A minibinder and its variants against a Pseudomonas DUF1937 protein

The starting design is a helical minibinder of 89 residues that lies against the C-terminal region of its target, a DUF1937 family protein from Pseudomonas.

Target sequence: MHPIIYVAGPYRAPDRAAIARNIESAGRLGAYVCTLGWFPIIPHMNTAHMEQDLPKLDDEFWLRGTMALMERCDAVVLAPGWHRSAGTQAEIARADELRLPIYRAADLVPRAETFIQWRKAMEARRA

Starting design: MLSEEDLESEEFQEAFEALFEQFYPVIRKASLEVDPEGELTEEQIDKVVDIFSAETGFGRIPKDESPEEVRLVAKLFVEAYLKDLEERQ

Predicted structure:
């Protein structure tokens, strides 16, 4: 089974074009990690534009839902611009709380097979 | 806790070598950031370990690993890099 990786990164932006660029950036990162054998969870694409159609649902609803998705992941990768995003800082804090590996750039993400091999080796030493 | 027996196991060595190959450029970049000439003191080696650990977070496998164990794992990779660099000279 593929390990699952959460794509964290900026979403909110001053205008729709900037939001679309954030979604595209997260999507490209998600596609990249697929080539490494991971299955991505990309909240940017999962709920893309739903916030506009459902204005009565507050930010807490969306944040709580995406945090629930992160709980199902084996790792997190950060999209560009993460250091200046308050939303992404919250995602990093949650990943730390869950003790998930956090890859701060795409090129730091190991191949999925290698990740699984390492996890098995480290778990075996605990037995 | 990692023991000498853990480090000698075939499963550990195979997994370690696979990741070392992938992380070698990351470690090299961190080492050059600390000292462009690559002559590292013990304090500077600790800095490389800190940078590598922060960049990858890989020592958090398995989950719930103590901060000391995470650092120990990161140090194993950095030390392997330094040995490889030494042998190439």
């Amino acid at each position: 089974m593929h390990p699952i990786i959460y794509v964290a990164g900026p979403y909110r932006a001053p205008d729709r074009a900037a939001i679309a660029r954030n979604i595209e950036s997260a999507g490209r990162l998600g596609a990249y990690v697929c080539t490494l054998g991971w299955f991505p969870i990309i909240p940017h694409m999962n709920t893309a534009h739903m916030e506009q159609d459902l204005p009565k649902l507050d930010d807490e609803f969306w944040l709580r839902g995406t945090m629930a998705l992160m709980e199902r992941c084996d790792a997190v990768v950060l999209a560009p611009g993460w250091h200046r995003s308050a939303g992404t800082q919250a995602e990093i804090a949650r990943a730390d709380e869950l003790r998930l590996p956090i890859y701060r750039a795409a090129d730091l993400v190991p191949r999925a097979e290698t990740f699984i091999q390492w996890r098995k080796a480290m778990e075996a030493r605990r037995a | 806790m990692l023991s000498e027996e853990d480090l000698e196991s075939e499963e550990f060595q195979e997994a370690f070598e696979a990741l070392f190959e992938q992380f070698y450029p990351v470690i090299r970049k961190a080492s050059l950031e600390v000292d462009p000439e690559g002559e590292l003191t013990e304090e500077q080696i600790d800095k490389v370990v800190d940078i590598f650990s922060a960049e990858t977070g890989f020592g958090r496998i398995p989950k719930d690993e103590s901060p000391e164990e995470v650092r120990l794992v990161a140090k194993l990779f950095v030390e392997a890099y330094l040995k490889d660099l030494e042998e190439r000279q």

Binder residues F12, A15, F16 and L19 in helix 2, together with V73 and F77 in helix 4, gather around target W118. Farther along helix 2, Q22 hydrogen-bonds to the target backbone. The long loop after helix 3 adds I61, which rests on target P101, F115, W118 and R119, and R60, which forms a salt bridge with target D96. All structures and effects on binding described here come from computation, with none measured in the laboratory.

The first mutant combines M1→E at the binder's N-terminus with E69→Y in helix 4, and it ranks about level with the start. M1 only grazes target R125, and its replacement makes no lasting contact. Position 69 trades a salt bridge with target R125 for packing against target M122, so one interaction may compensate for the other. The start remains the working design.

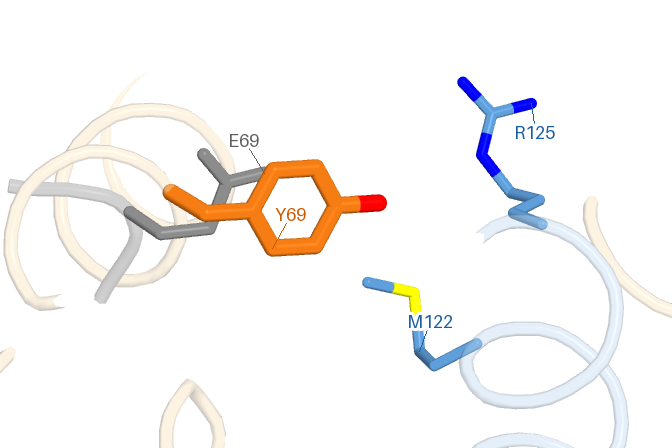
E69→Y beside target M122 and R125, with the old side chain gray, the new one orange and target residues blue. Only one of the repeated predictions is pictured each time, with dashes for its possible hydrogen bonds; some don't hold up in repeat predictions, and the text doesn't count them.

With I61→Y in the long loop, predicted affinity is essentially unchanged. Tyrosine still lies against target F115 and R119 and adds a hydrogen bond to R119, but it gives up target P101 and W118. The site seems to accept another large, mostly nonpolar side chain without rewarding it. I61 stays.

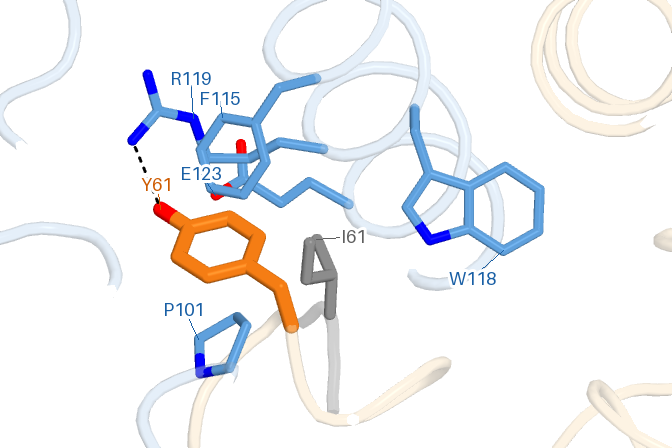
I61→Y among target P101, F115, W118 and R119.

L2→E, near the N-terminus, also leaves the ranking about where it was. Leucine leans on target M122 and R125, whereas glutamate finds no stable partner, even with that arginine's opposite charge available. This peripheral packing appears to contribute little, and the substitution is not kept.

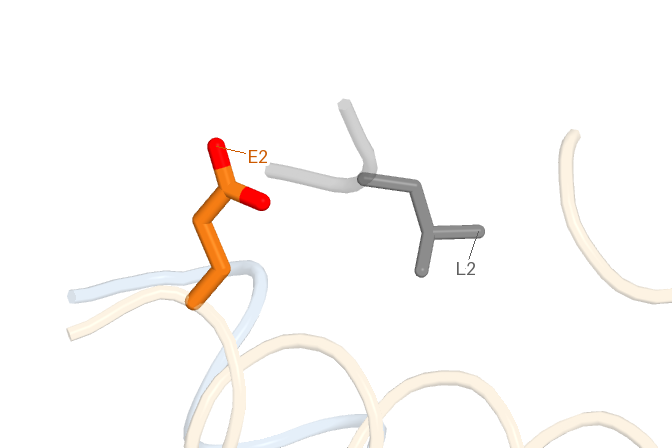
L2→E in overlaid binders, with no target residue near enough to show.

The D6→L mutant, altered in helix 1, is predicted to bind about as tightly as the working design. Aspartate touches target R125, and leucine reaches both R125 and A121. The extra nonpolar contact brings no evident benefit, so D6 remains.

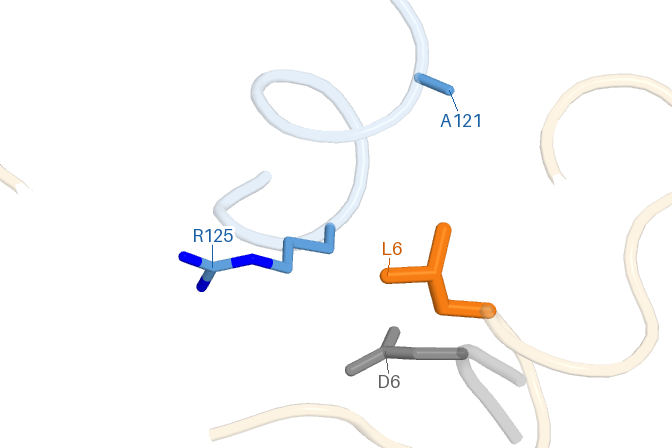
D6→L next to target A121 and R125.

D64→Y in the long loop performs much like the working design in silico. Aspartate only brushes target R99 and R126, while tyrosine settles against R126 and hydrogen-bonds to it through its own backbone. Meanwhile binder I61 exchanges target P101, F115 and W118 for M122, which may offset the gain. The mutant is set aside.

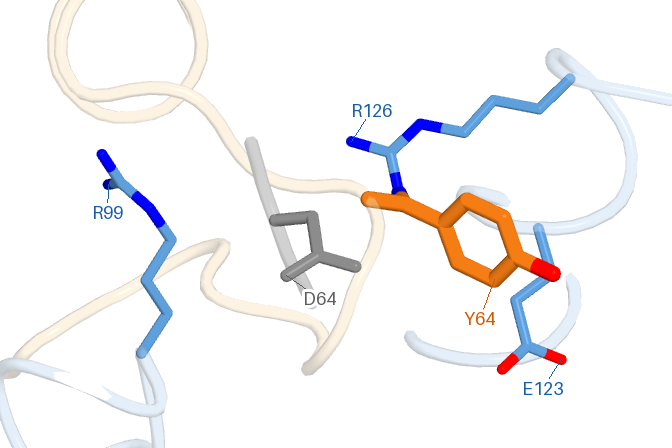
D64→Y with target R99, E123 and R126.

Pairing T56→P in the long loop with V70→A in helix 4 gives a far better predicted binder. Threonine hardly reaches target residues P101 to Y103. Proline rests on target R104, and both it and binder G57 form backbone-to-backbone hydrogen bonds with target I102, while binder F58 leaves target W118. Proline's ring restricts its backbone and may hold the loop in a shape suited to this pairing. Position 70 has no persistent target contact before or after, but this mutant alone cannot separate the two effects. Both substitutions enter the working design.

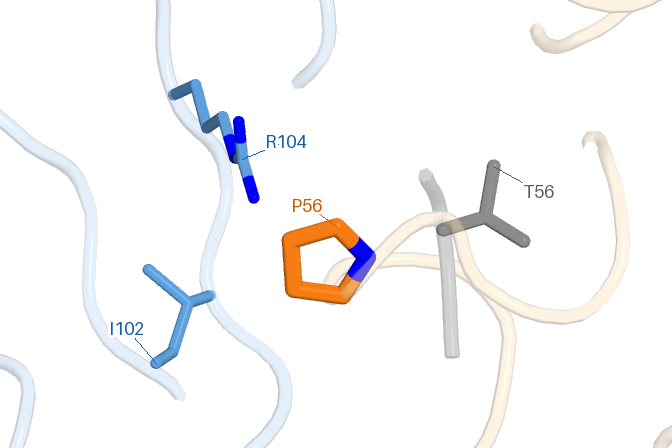
T56→P in overlaid binders, beside target I102 and R104.

Q22→E in helix 2 ranks far worse than this new working design. Here glutamine hydrogen-bonds to the backbone of target D107 and L108 and lies against P110. Glutamate lacks the amide that can donate hydrogen bonds to backbone carbonyls, which may matter in this particular arrangement. The mutant yields no reliable bound structure to check that idea against, and Q22 stays.

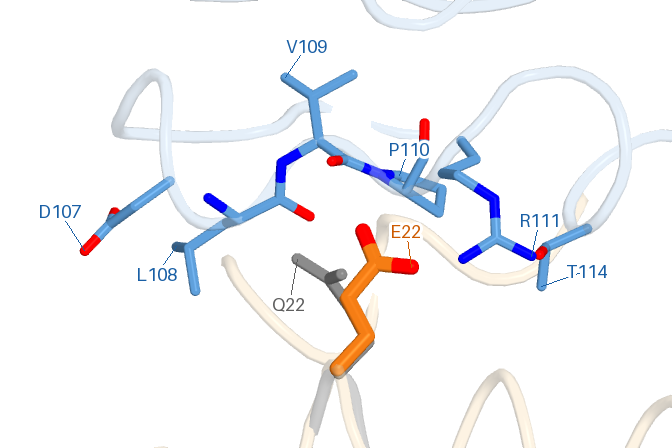
Q22→E overlaid on the earlier pose, near target D107 to R111 and T114.

Predicted affinity decreases sharply with K63→I in the long loop. Lysine contacts target L100, and its backbone hydrogen-bonds to target R99. Isoleucine is uncharged and branches close to the backbone, so it may not suit the loop's shape or surroundings. Its own contacts are unknown because the mutant cannot be placed with confidence. K63 is retained.

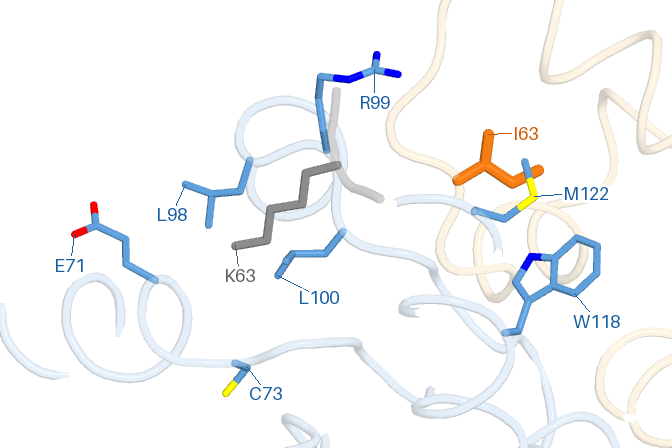
K63→I overlaid on the earlier pose, with target residues including R99 and L100.

A mutant carrying L2→E and the reversal P56→T is predicted to bind more weakly. Position 2 lets go of target R125, and threonine merely skims target Y103. The backbone bonds from binder positions 56 and 57 to target I102 disappear. Since L2→E made little difference earlier and A70 is still present, losing proline is the likelier cause. The working design is unchanged.

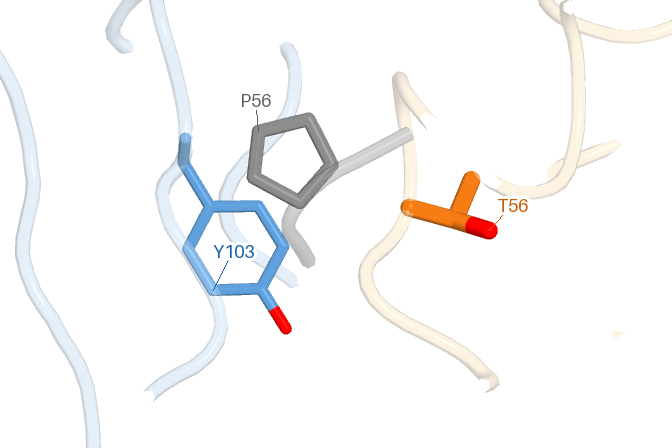
P56→T in overlaid binders, near target Y103.

Q22→I underperforms by a wide margin in silico. An isoleucine side chain cannot replace glutamine's hydrogen bonds to the backbone of target D107 and L108, and no dependable pose emerges. A purely nonpolar group is probably a poor partner for this stretch of target backbone, and the substitution is dropped.

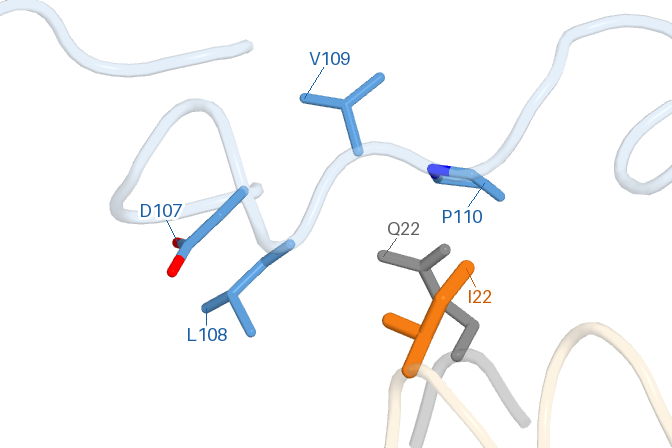
Q22→I beside target D107, L108, V109 and P110.

With F58→V in the long loop, predicted affinity increases. Neither side chain holds a steady contact with the target in this background, so the effect is probably indirect. Binder P56 gains packing against target I102, binder F12 reaches target M122, and the backbone of binder I61 bonds to target R119, although some other contacts are lost. The smaller residue may let the loop settle differently. V58 joins the working design.

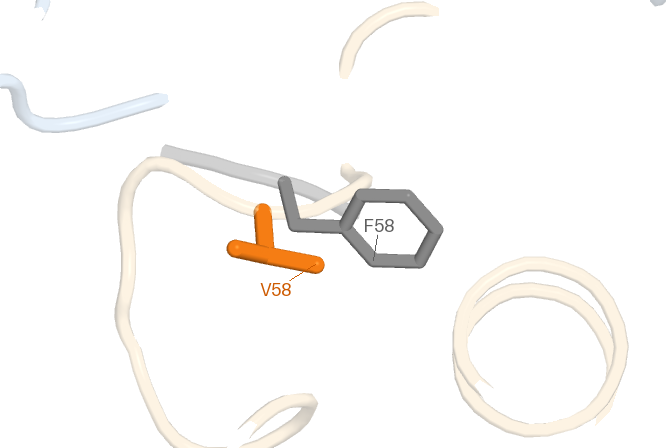
F58→V, with no target residue within drawing range.

Together, L2→E and I61→D make a far poorer predicted binder. In the working design, L2 touches target M122 and R125, and I61 covers target F115, W118 and R119. The mutant's placement is too uncertain to read contacts from. Burying a short, charged aspartate against aromatic rings is a plausible cost, especially as L2→E alone was tolerated in the start, but I61→D is not tested by itself. Neither is kept.

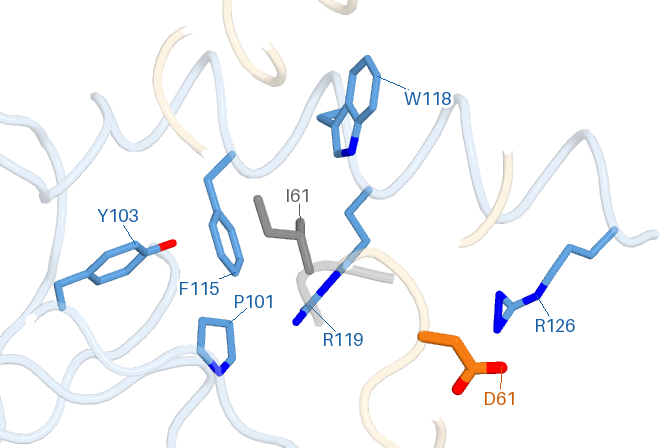
I61→D overlaid on the earlier pose, with target residues including F115, W118 and R119.

Q22→E is tried again, now alongside V58, and this time it ranks better. Glutamine's bonds to the backbone of target D107, L108 and V109 give way to a glutamate bond with the backbone of target R111, where the carboxylate can accept from an NH group. Glutamate also packs against target P110 and T114, and binder E69 gains a salt bridge with target R125. The two Q22→E mutants differ only at position 58, which suggests that the loop influences whether glutamate can be accommodated, though the contacts do not show how. E22 is carried forward.

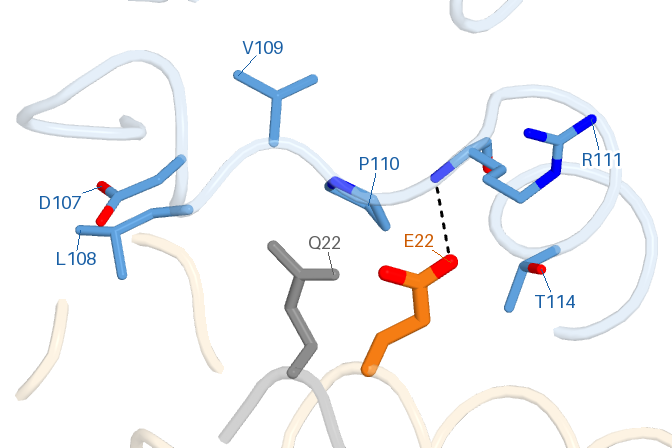
Q22→E with target D107 to R111 and T114.

The loop substitutions P56→A and I61→T together lower predicted affinity greatly. Alanine lacks the ring that constrains the backbone and rests on target I102 and R104. Threonine offers less nonpolar surface than isoleucine to target F115, W118 and R119. Without a trustworthy model of the complex, either or both could be responsible, and the working design stands.

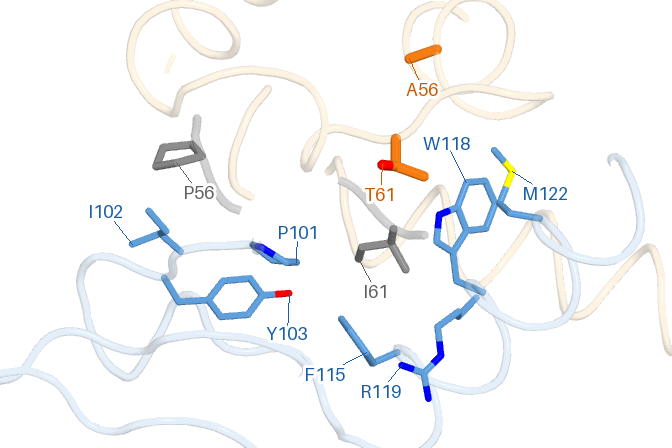
P56→A and I61→T overlaid on the earlier pose, with target residues including I102, F115, W118 and R119.

F16→L in helix 2 is a poorer predicted binder. Both residues touch target W118, but leucine is smaller and may fit the indole less well than an aromatic ring does. Contacts also shift elsewhere, as binder F23 reaches target Y103 and P110 and binder P56 loses target R104. F16 is retained.

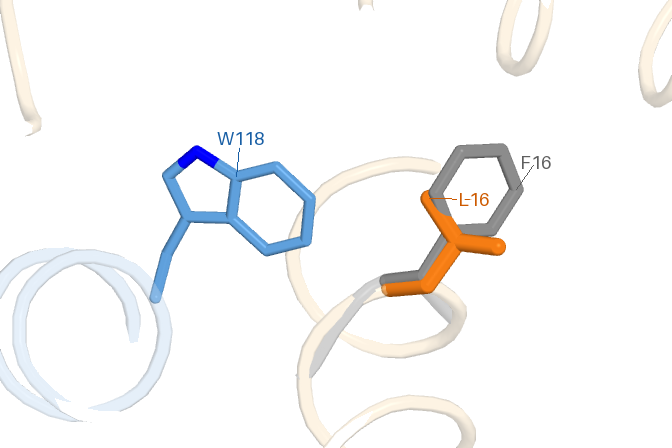
F16→L against target W118.

L19→I in helix 2 combined with P56→W in the loop ranks far worse. L19 lies against target T114 and W118, where isoleucine's different branching could spoil the fit. Tryptophan removes proline's constraint and adds bulk beside target I102 and R104. No convincing bound arrangement is found, so the two effects cannot be told apart, and neither substitution is adopted.

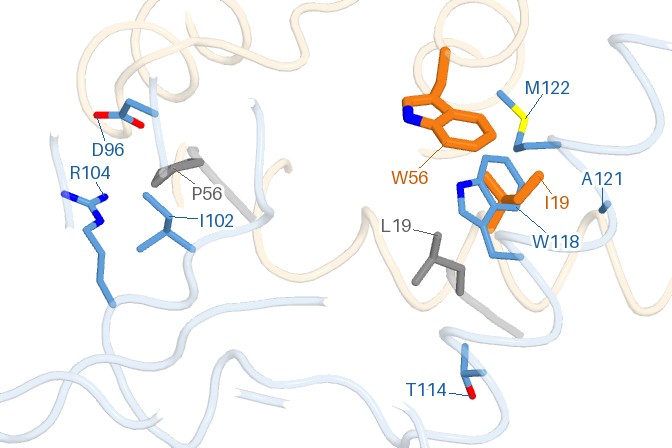
L19→I and P56→W overlaid on the earlier pose, with target residues including I102, R104, T114 and W118.

The best design overall carries Q22→E, T56→P, F58→V and V70→A. It ranks far better than the start, and its interface is modelled with confidence.

Final design: MLSEEDLESEEFQEAFEALFEEFYPVIRKASLEVDPEGELTEEQIDKVVDIFSAEPGVGRIPKDESPEEARLVAKLFVEAYLKDLEERQ

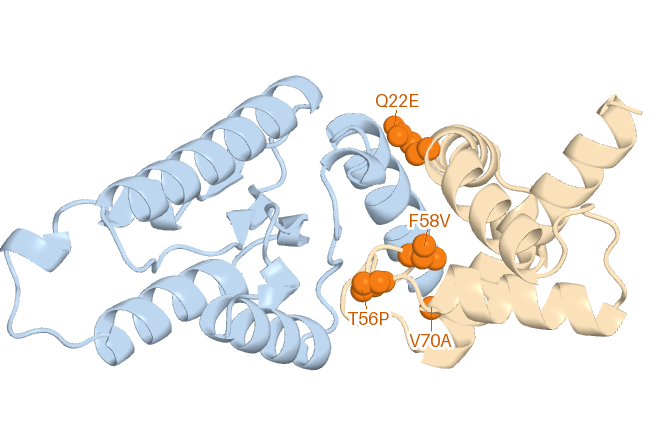
The final complex, with the target pale blue, the binder pale orange and side chains that differ from the start as orange spheres.

Against this target, the predictions favor a nonpolar cluster around target W118, supplied by binder F12, A15, F16, L19, I61, V73 and F77. Phenylalanine is preferred to leucine at binder position 16, and position 61 suits a large, mostly nonpolar residue. They also favor a loop whose P56 and G57 pair with the backbone of target I102, with valine preferred to phenylalanine at 58. Binder position 22 calls for a side chain that can hydrogen-bond to the target backbone: glutamine with F58, or glutamate with V58. Around this core, binder E55, R60 and E69 form modelled salt bridges with target R104, D96 and R125, respectively.

The predictions argue against isoleucine at binder position 22 or 63. They also discourage replacing P56 or putting a small polar residue at 61, although that evidence comes from double mutants. The substitutions tried at binder positions 1, 2, 6, 64 and 69 offer no predicted gain, so priority goes to the packing around target W118, the shape of the binder's long loop and a polar partner for the target backbone near P110.